# A Helical Minibinder at the Surface of a Ferredoxin-like Protein

Let us begin with a phenylalanine. It sat on a loop of our target, a (2Fe-2S) ferredoxin domain-containing protein from Actinomycetes, just ahead of a stretch rich in aspartate and glutamate.

The target sequence: MTPVPIRYGARPCSLVVCRGCCCGDARKNPGTDHAGQLARLREAAAASGGRLAVRTSDCLGPCAQANIVVVQPSTEGRRRGGRAAWVAFTLDDEALDDILAWTAAGGPGIAPPPATLALQMIDPPKN

The starting minibinder, 64 residues long: SSEEELKRLFEKMKRLVKEFIKAKSDDEKAKIIRELYKLKKKFKEILAENPELGGYEELLDIYL

All the structures and effects on binding here were computed, not measured, and they may be mistaken.

At the start, the binder's second helix ran from target Phe89 past the acidic Asp92, Glu94 and Asp98. Its first helix rested on target Leu119, and its tail met target Ala115 and Thr116. In each round, a script made replacements in the best design so far, which I will call the parent.

## The second helix and the acidic stretch

Round 1 paired V17I with R34L. Binder Val17, on the first helix, had touched target Leu119, while Arg34, on the second, had formed a salt bridge with target Asp92. The variant ranked far lower than the parent, and it could not be placed reliably on the target. Losing the bridge may have been responsible, but so may the extra bulk of isoleucine.

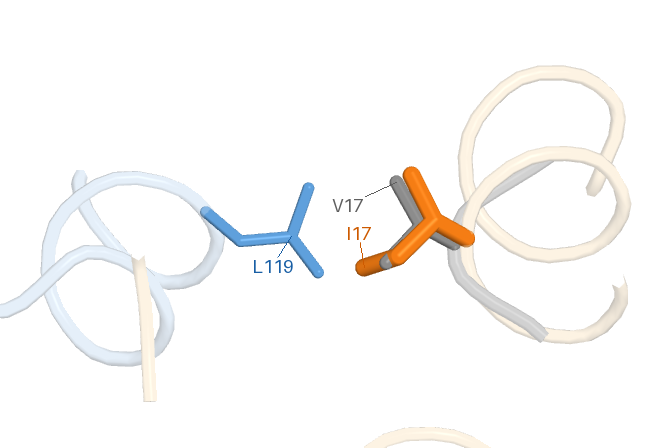
V17I near target Leu119, with the variant laid onto the parent's pose, the old side chain in gray, the new in orange and the target in blue. Each close-up shows one of several predicted models, with close polar atoms joined by dashes; the text goes by what most predictions agree on, which may be fewer bonds.

Round 2 made a single replacement, Y37E. Binder Tyr37 had lain against target Asp92, Glu94, Ala95 and Thr116 and hydrogen-bonded to Gln120. Computed binding went down steeply. No dependable complex emerged, probably because a carboxylate was repelled by the acids around it.

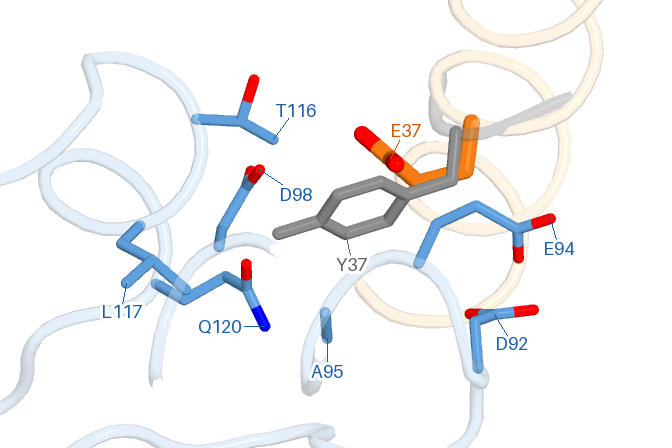
Y37E overlaid on the parent's pose, among target Asp92, Glu94, Asp98 and Gln120.

Round 3 replaced the same tyrosine through Y37R and added A30K, where the binder's alanine had touched target Phe89. The modelled interface improved, and this design became the parent. Arg37 kept the hydrogen bond to target Gln120, formed salt bridges with Glu94 and Asp98, and bonded to the backbone of Glu94. Lys30 lay along target Phe89 and Leu91 and hydrogen-bonded to Asn29. Elsewhere, binder Leu36 met target Thr116, while binder Lys41 lost its bridge to Glu94. Long, positive side chains seemed to suit this surface, though neither replacement was tested alone.

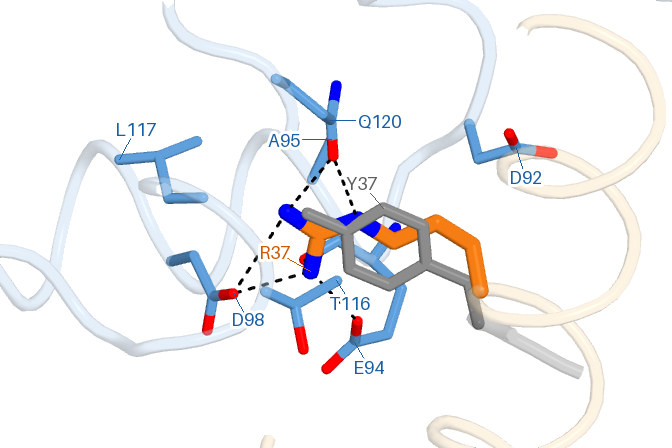
Y37R with target Asp92, Glu94, Asp98 and Gln120.

In round 4 came R37H and K41D. Binder Arg37 had held the network we just saw, whereas Lys41 had only grazed target Glu94. This pair ranked lower. His37 hydrogen-bonded to target Asp92 and Gln120 but lacked arginine's salt bridges, and Asp41 brought a negative charge close to Glu94. Both lost attraction and added repulsion plausibly contributed.

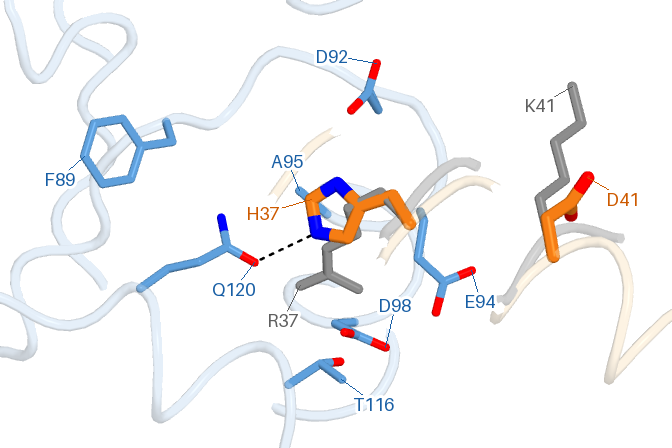
R37H and K41D opposite target Asp92, Glu94, Asp98 and Gln120.

Round 5 tried R37K alone, keeping a positive charge where the binder had bridged to target Glu94 and Asp98. Computed binding went down by a large margin, and the complex had no trustworthy arrangement. Charge alone was apparently insufficient. Arginine's flat guanidinium group can share hydrogen bonds among more widely spaced partners than lysine's amine can, although that does not explain why lysine fared worse than the histidine variant.

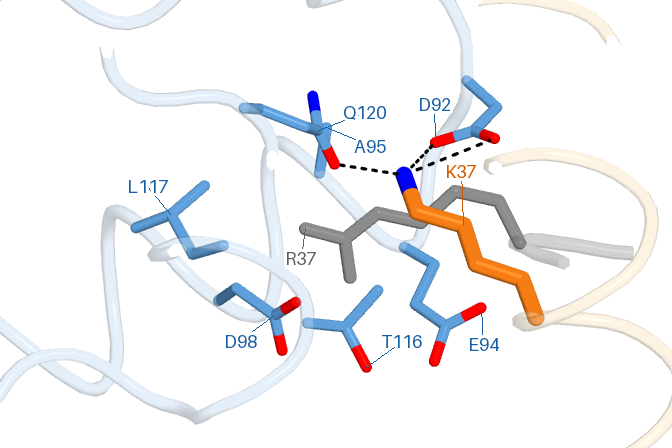
R37K beside target Glu94, Asp98, Thr116 and Gln120.

Round 6 combined R34Y and K40D. Binder Arg34 had touched target Leu91 and bridged to Asp92; binder Lys40 had touched target Glu94, bridged to Asp98 and hydrogen-bonded to Thr116. The modelled interface deteriorated. Tyr34 found no lasting partner, and Asp40 sat near the like charge of Asp98. Binder Lys41 and Lys44 picked up salt bridges, but these seemingly could not compensate.

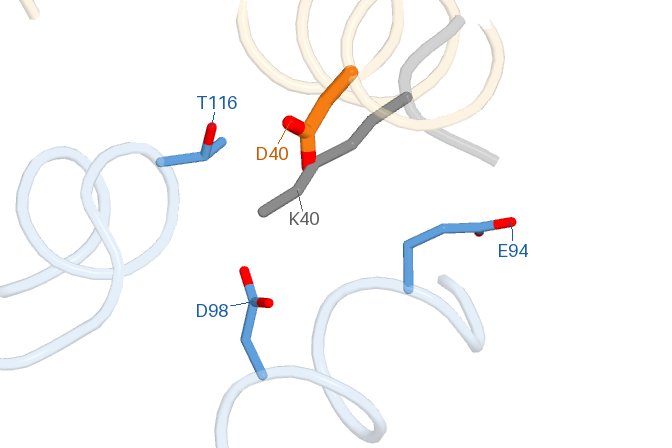
K40D near target Glu94, Asp98 and Thr116.

Round 7 brought F20Y and R37E. Phe20, on the binder's first helix, had leaned on target Leu119, and Arg37 had paired with the target's acids. The design ranked far below the parent, with its placement too uncertain to interpret. Charge reversal was the likely cause, given round 2, though the new hydroxyl at position 20 may also have mattered.

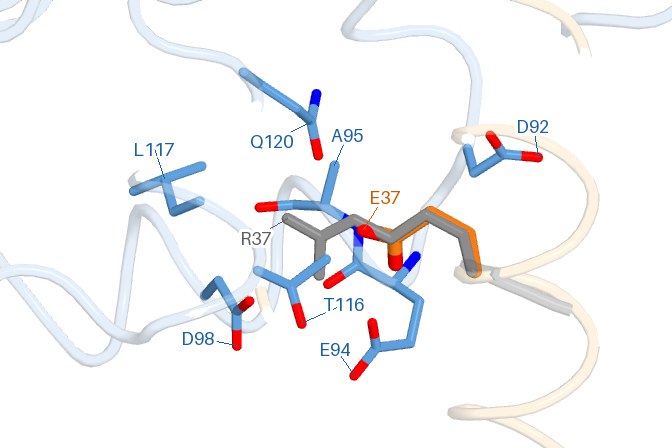
R37E superimposed on the parent's pose, with target Asp92, Glu94 and Asp98.

## The periphery and the tail

Round 8 made K31R, at a second-helix position that had no persistent contact with the target. Computed binding was about unchanged, and the parent stayed. The arginine found no partner either, as one might expect of a similar side chain away from the interface.

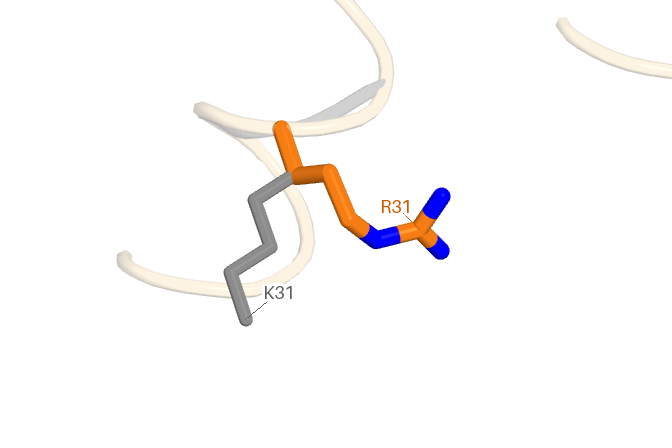
K31R, with no target residue near enough to be drawn.

Round 9 joined K18E to L64F. Binder Lys18, on the first helix, had stood clear of the target, while the terminal Leu64 had hydrogen-bonded through its backbone to target Thr116. The variant ranked higher, and both replacements were carried forward. Glu18 remained out of contact, and Phe64 kept the same backbone bonds. Binder Lys40 gained a salt bridge to target Glu94 and lost its hydrogen bond to Thr116. These contacts did not clearly explain the gain.

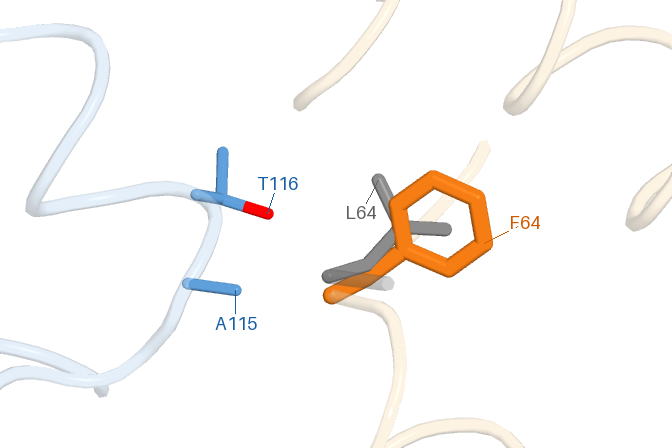
L64F next to target Ala115 and Thr116.

## Around target Phe89, Thr116 and Gln120

Round 10 introduced R34K and L36F. Binder Arg34 had engaged target Leu91 and Asp92, and Leu36 had rested on target Thr116. The modelled interface deteriorated sharply. Phe36 still touched Thr116, but Lys34 held on to nothing consistently, and binder Lys40 lost its bridge to target Asp98. Lysine may have lacked the reach of arginine, or the larger ring may have shifted the helix.

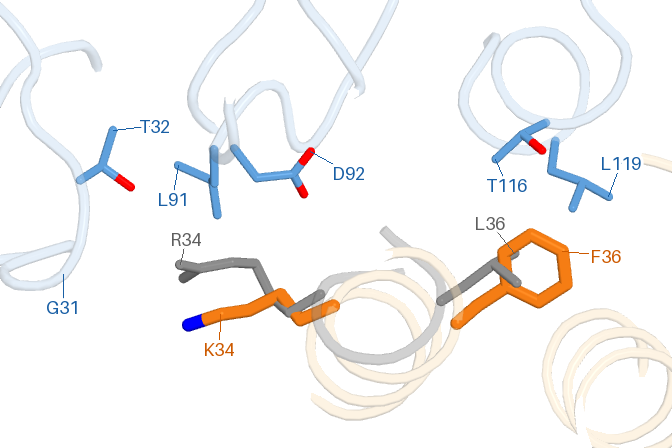
R34K and L36F with target Leu91, Asp92, Thr116 and Leu119.

Round 11, I33V, shortened a binder side chain that had nestled against target Phe89 and Gln120. The ranking barely moved, and the parent kept its isoleucine. Valine reached the same residues, which suggested that a slightly smaller hydrophobic group could do the job.

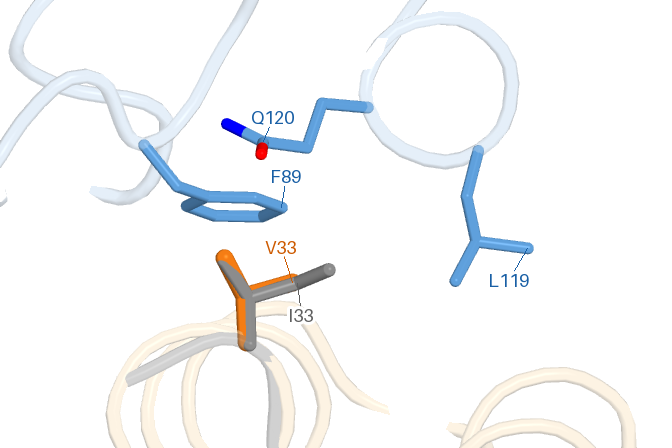
I33V among target Phe89, Leu119 and Gln120.

Round 12 coupled D26E with F64Q. Binder Asp26, early in the second helix, had touched target Ala64, Gln65 and Phe89, and the backbone of binder Phe64 had bonded to target Thr116. Computed binding held roughly level, and neither replacement was kept. Glu26 lost Phe89, and Gln64 rested on target Ala115 without the backbone bonds. A new hydrogen bond from binder Tyr63 to Thr116 perhaps offset those losses.

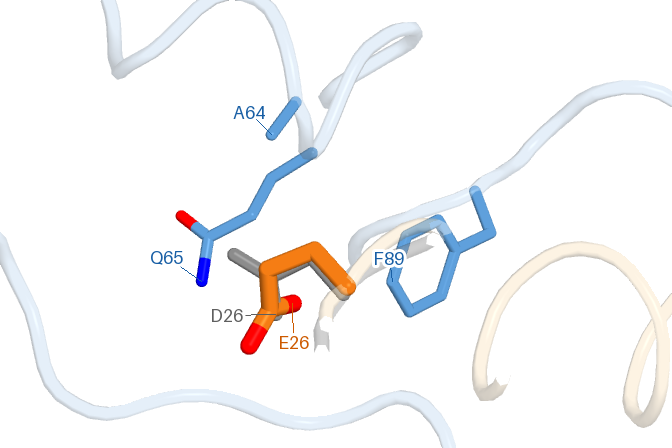
D26E beside target Ala64, Gln65 and Phe89.

Round 13 made I33P, at the binder's contact with target Phe89 and Gln120, and F64L, at its backbone link to target Thr116. The result ranked far lower. Pro33 retained only Gln120, Leu64 merely brushed target Ala115, and binder Arg34 lost its salt bridge. Since leucine had served at position 64 in earlier parents, proline was the stronger suspect: it lacks the amide hydrogen that a helix needs.

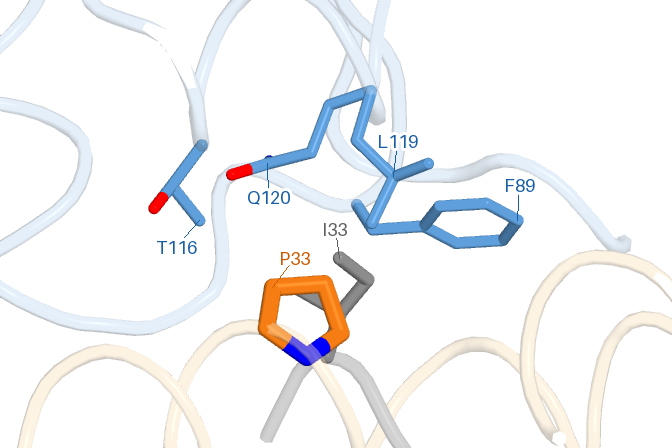
I33P with target Phe89, Thr116, Leu119 and Gln120.

In round 14 the replacements were F20V and R37E. Binder Phe20 had contacted target Leu119, and Arg37 had bridged to target Glu94 and Asp98. Computed binding went down heavily. Val20 hardly reached Leu119, and Glu37, while still hydrogen-bonded to target Gln120, lay close to the negative Asp92. That fitted the repulsion inferred earlier, possibly compounded by poorer packing.

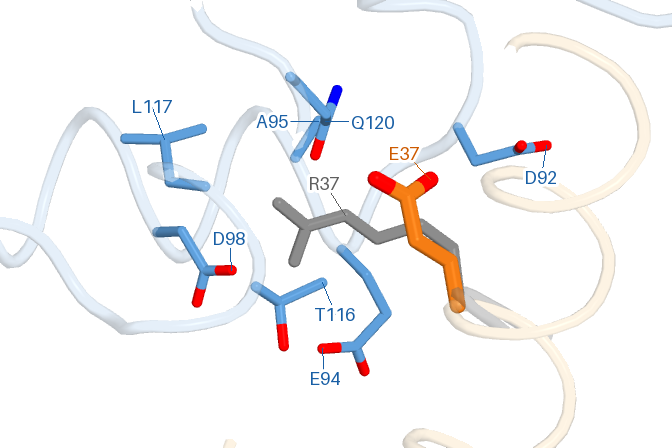
R37E facing target Asp92, Glu94, Asp98 and Gln120.

Round 15 tested I33E, where the binder's isoleucine had sat against target Phe89 and Gln120. The modelled interface deteriorated greatly. Glutamate touched those same residues, while binder Arg34 lost its packing against target Asp92. Valine had been tolerated here, so the likely cost was putting a charge in a partly hydrophobic spot. Having the same neighbours need not mean suiting them.

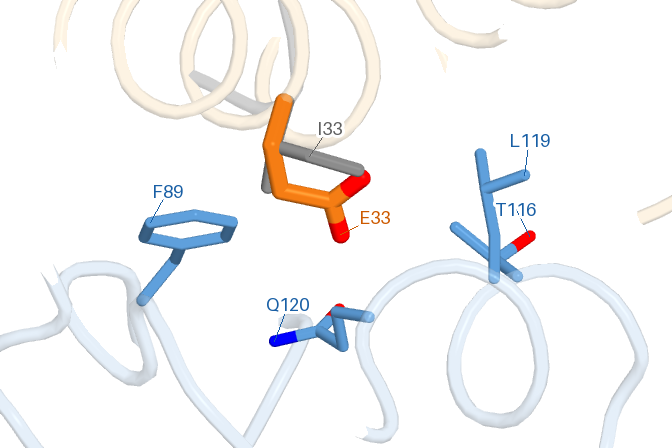
I33E near target Phe89, Leu119 and Gln120.

## The third helix, behind the interface

Round 16 made E58K on the binder's third helix, where the glutamate had made no regular contact with the target. Computed binding went up, and the replacement was kept. Lys58 made no regular contact either, so direct interactions offered no explanation. A more positive binder may have been drawn to the acidic site from a distance.

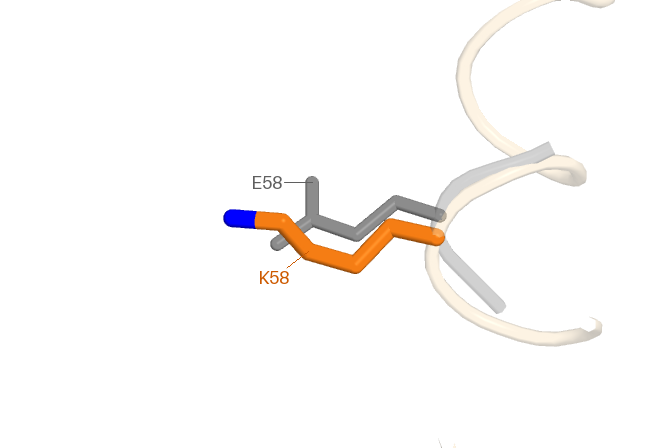
E58K, with no target residue close enough to show.

## The interface as a whole

That design was the best overall. It carried K18E, A30K, Y37R, E58K and L64F, ranked far higher than the start, and had a confidently predicted interface.

Its sequence: SSEEELKRLFEKMKRLVEEFIKAKSDDEKKKIIRELRKLKKKFKEILAENPELGGYEKLLDIYF

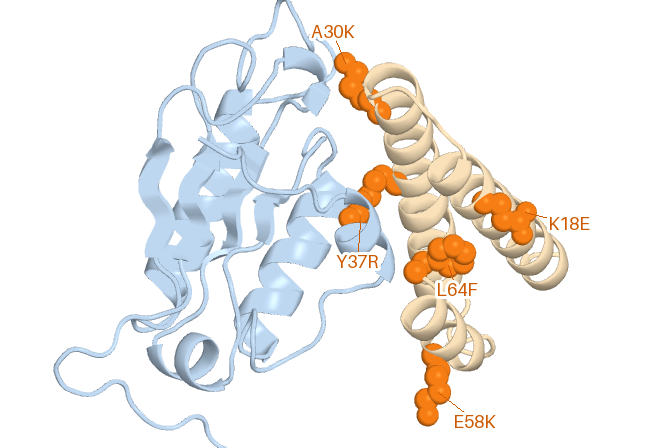
The whole final complex, with the target in pale blue, the binder in pale orange and side chains that differ from the start as orange spheres.

So what did this target want? Above all, the predictions favored a positive helical face opposite its acidic stretch. Arginine suited binder position 37, reaching target Glu94, Asp98 and Gln120, and lysine was no substitute. They also appeared to favor binder Arg34 against target Asp92, though it was never replaced alone. Binder Lys40 and Lys44 added salt bridges, and Lys30 spanned target Asn29, Phe89 and Leu91.

Beside those charges, the favored designs held a branched hydrophobic residue, isoleucine or valine, at binder position 33 against target Phe89. They kept binder Val17 and Phe20 on target Leu119, and a hydrogen bond from the tail to target Thr116. The predictions argued against acids at binder positions 33 and 37 and, less certainly, against acids at 40 and 41 or a proline within the second helix.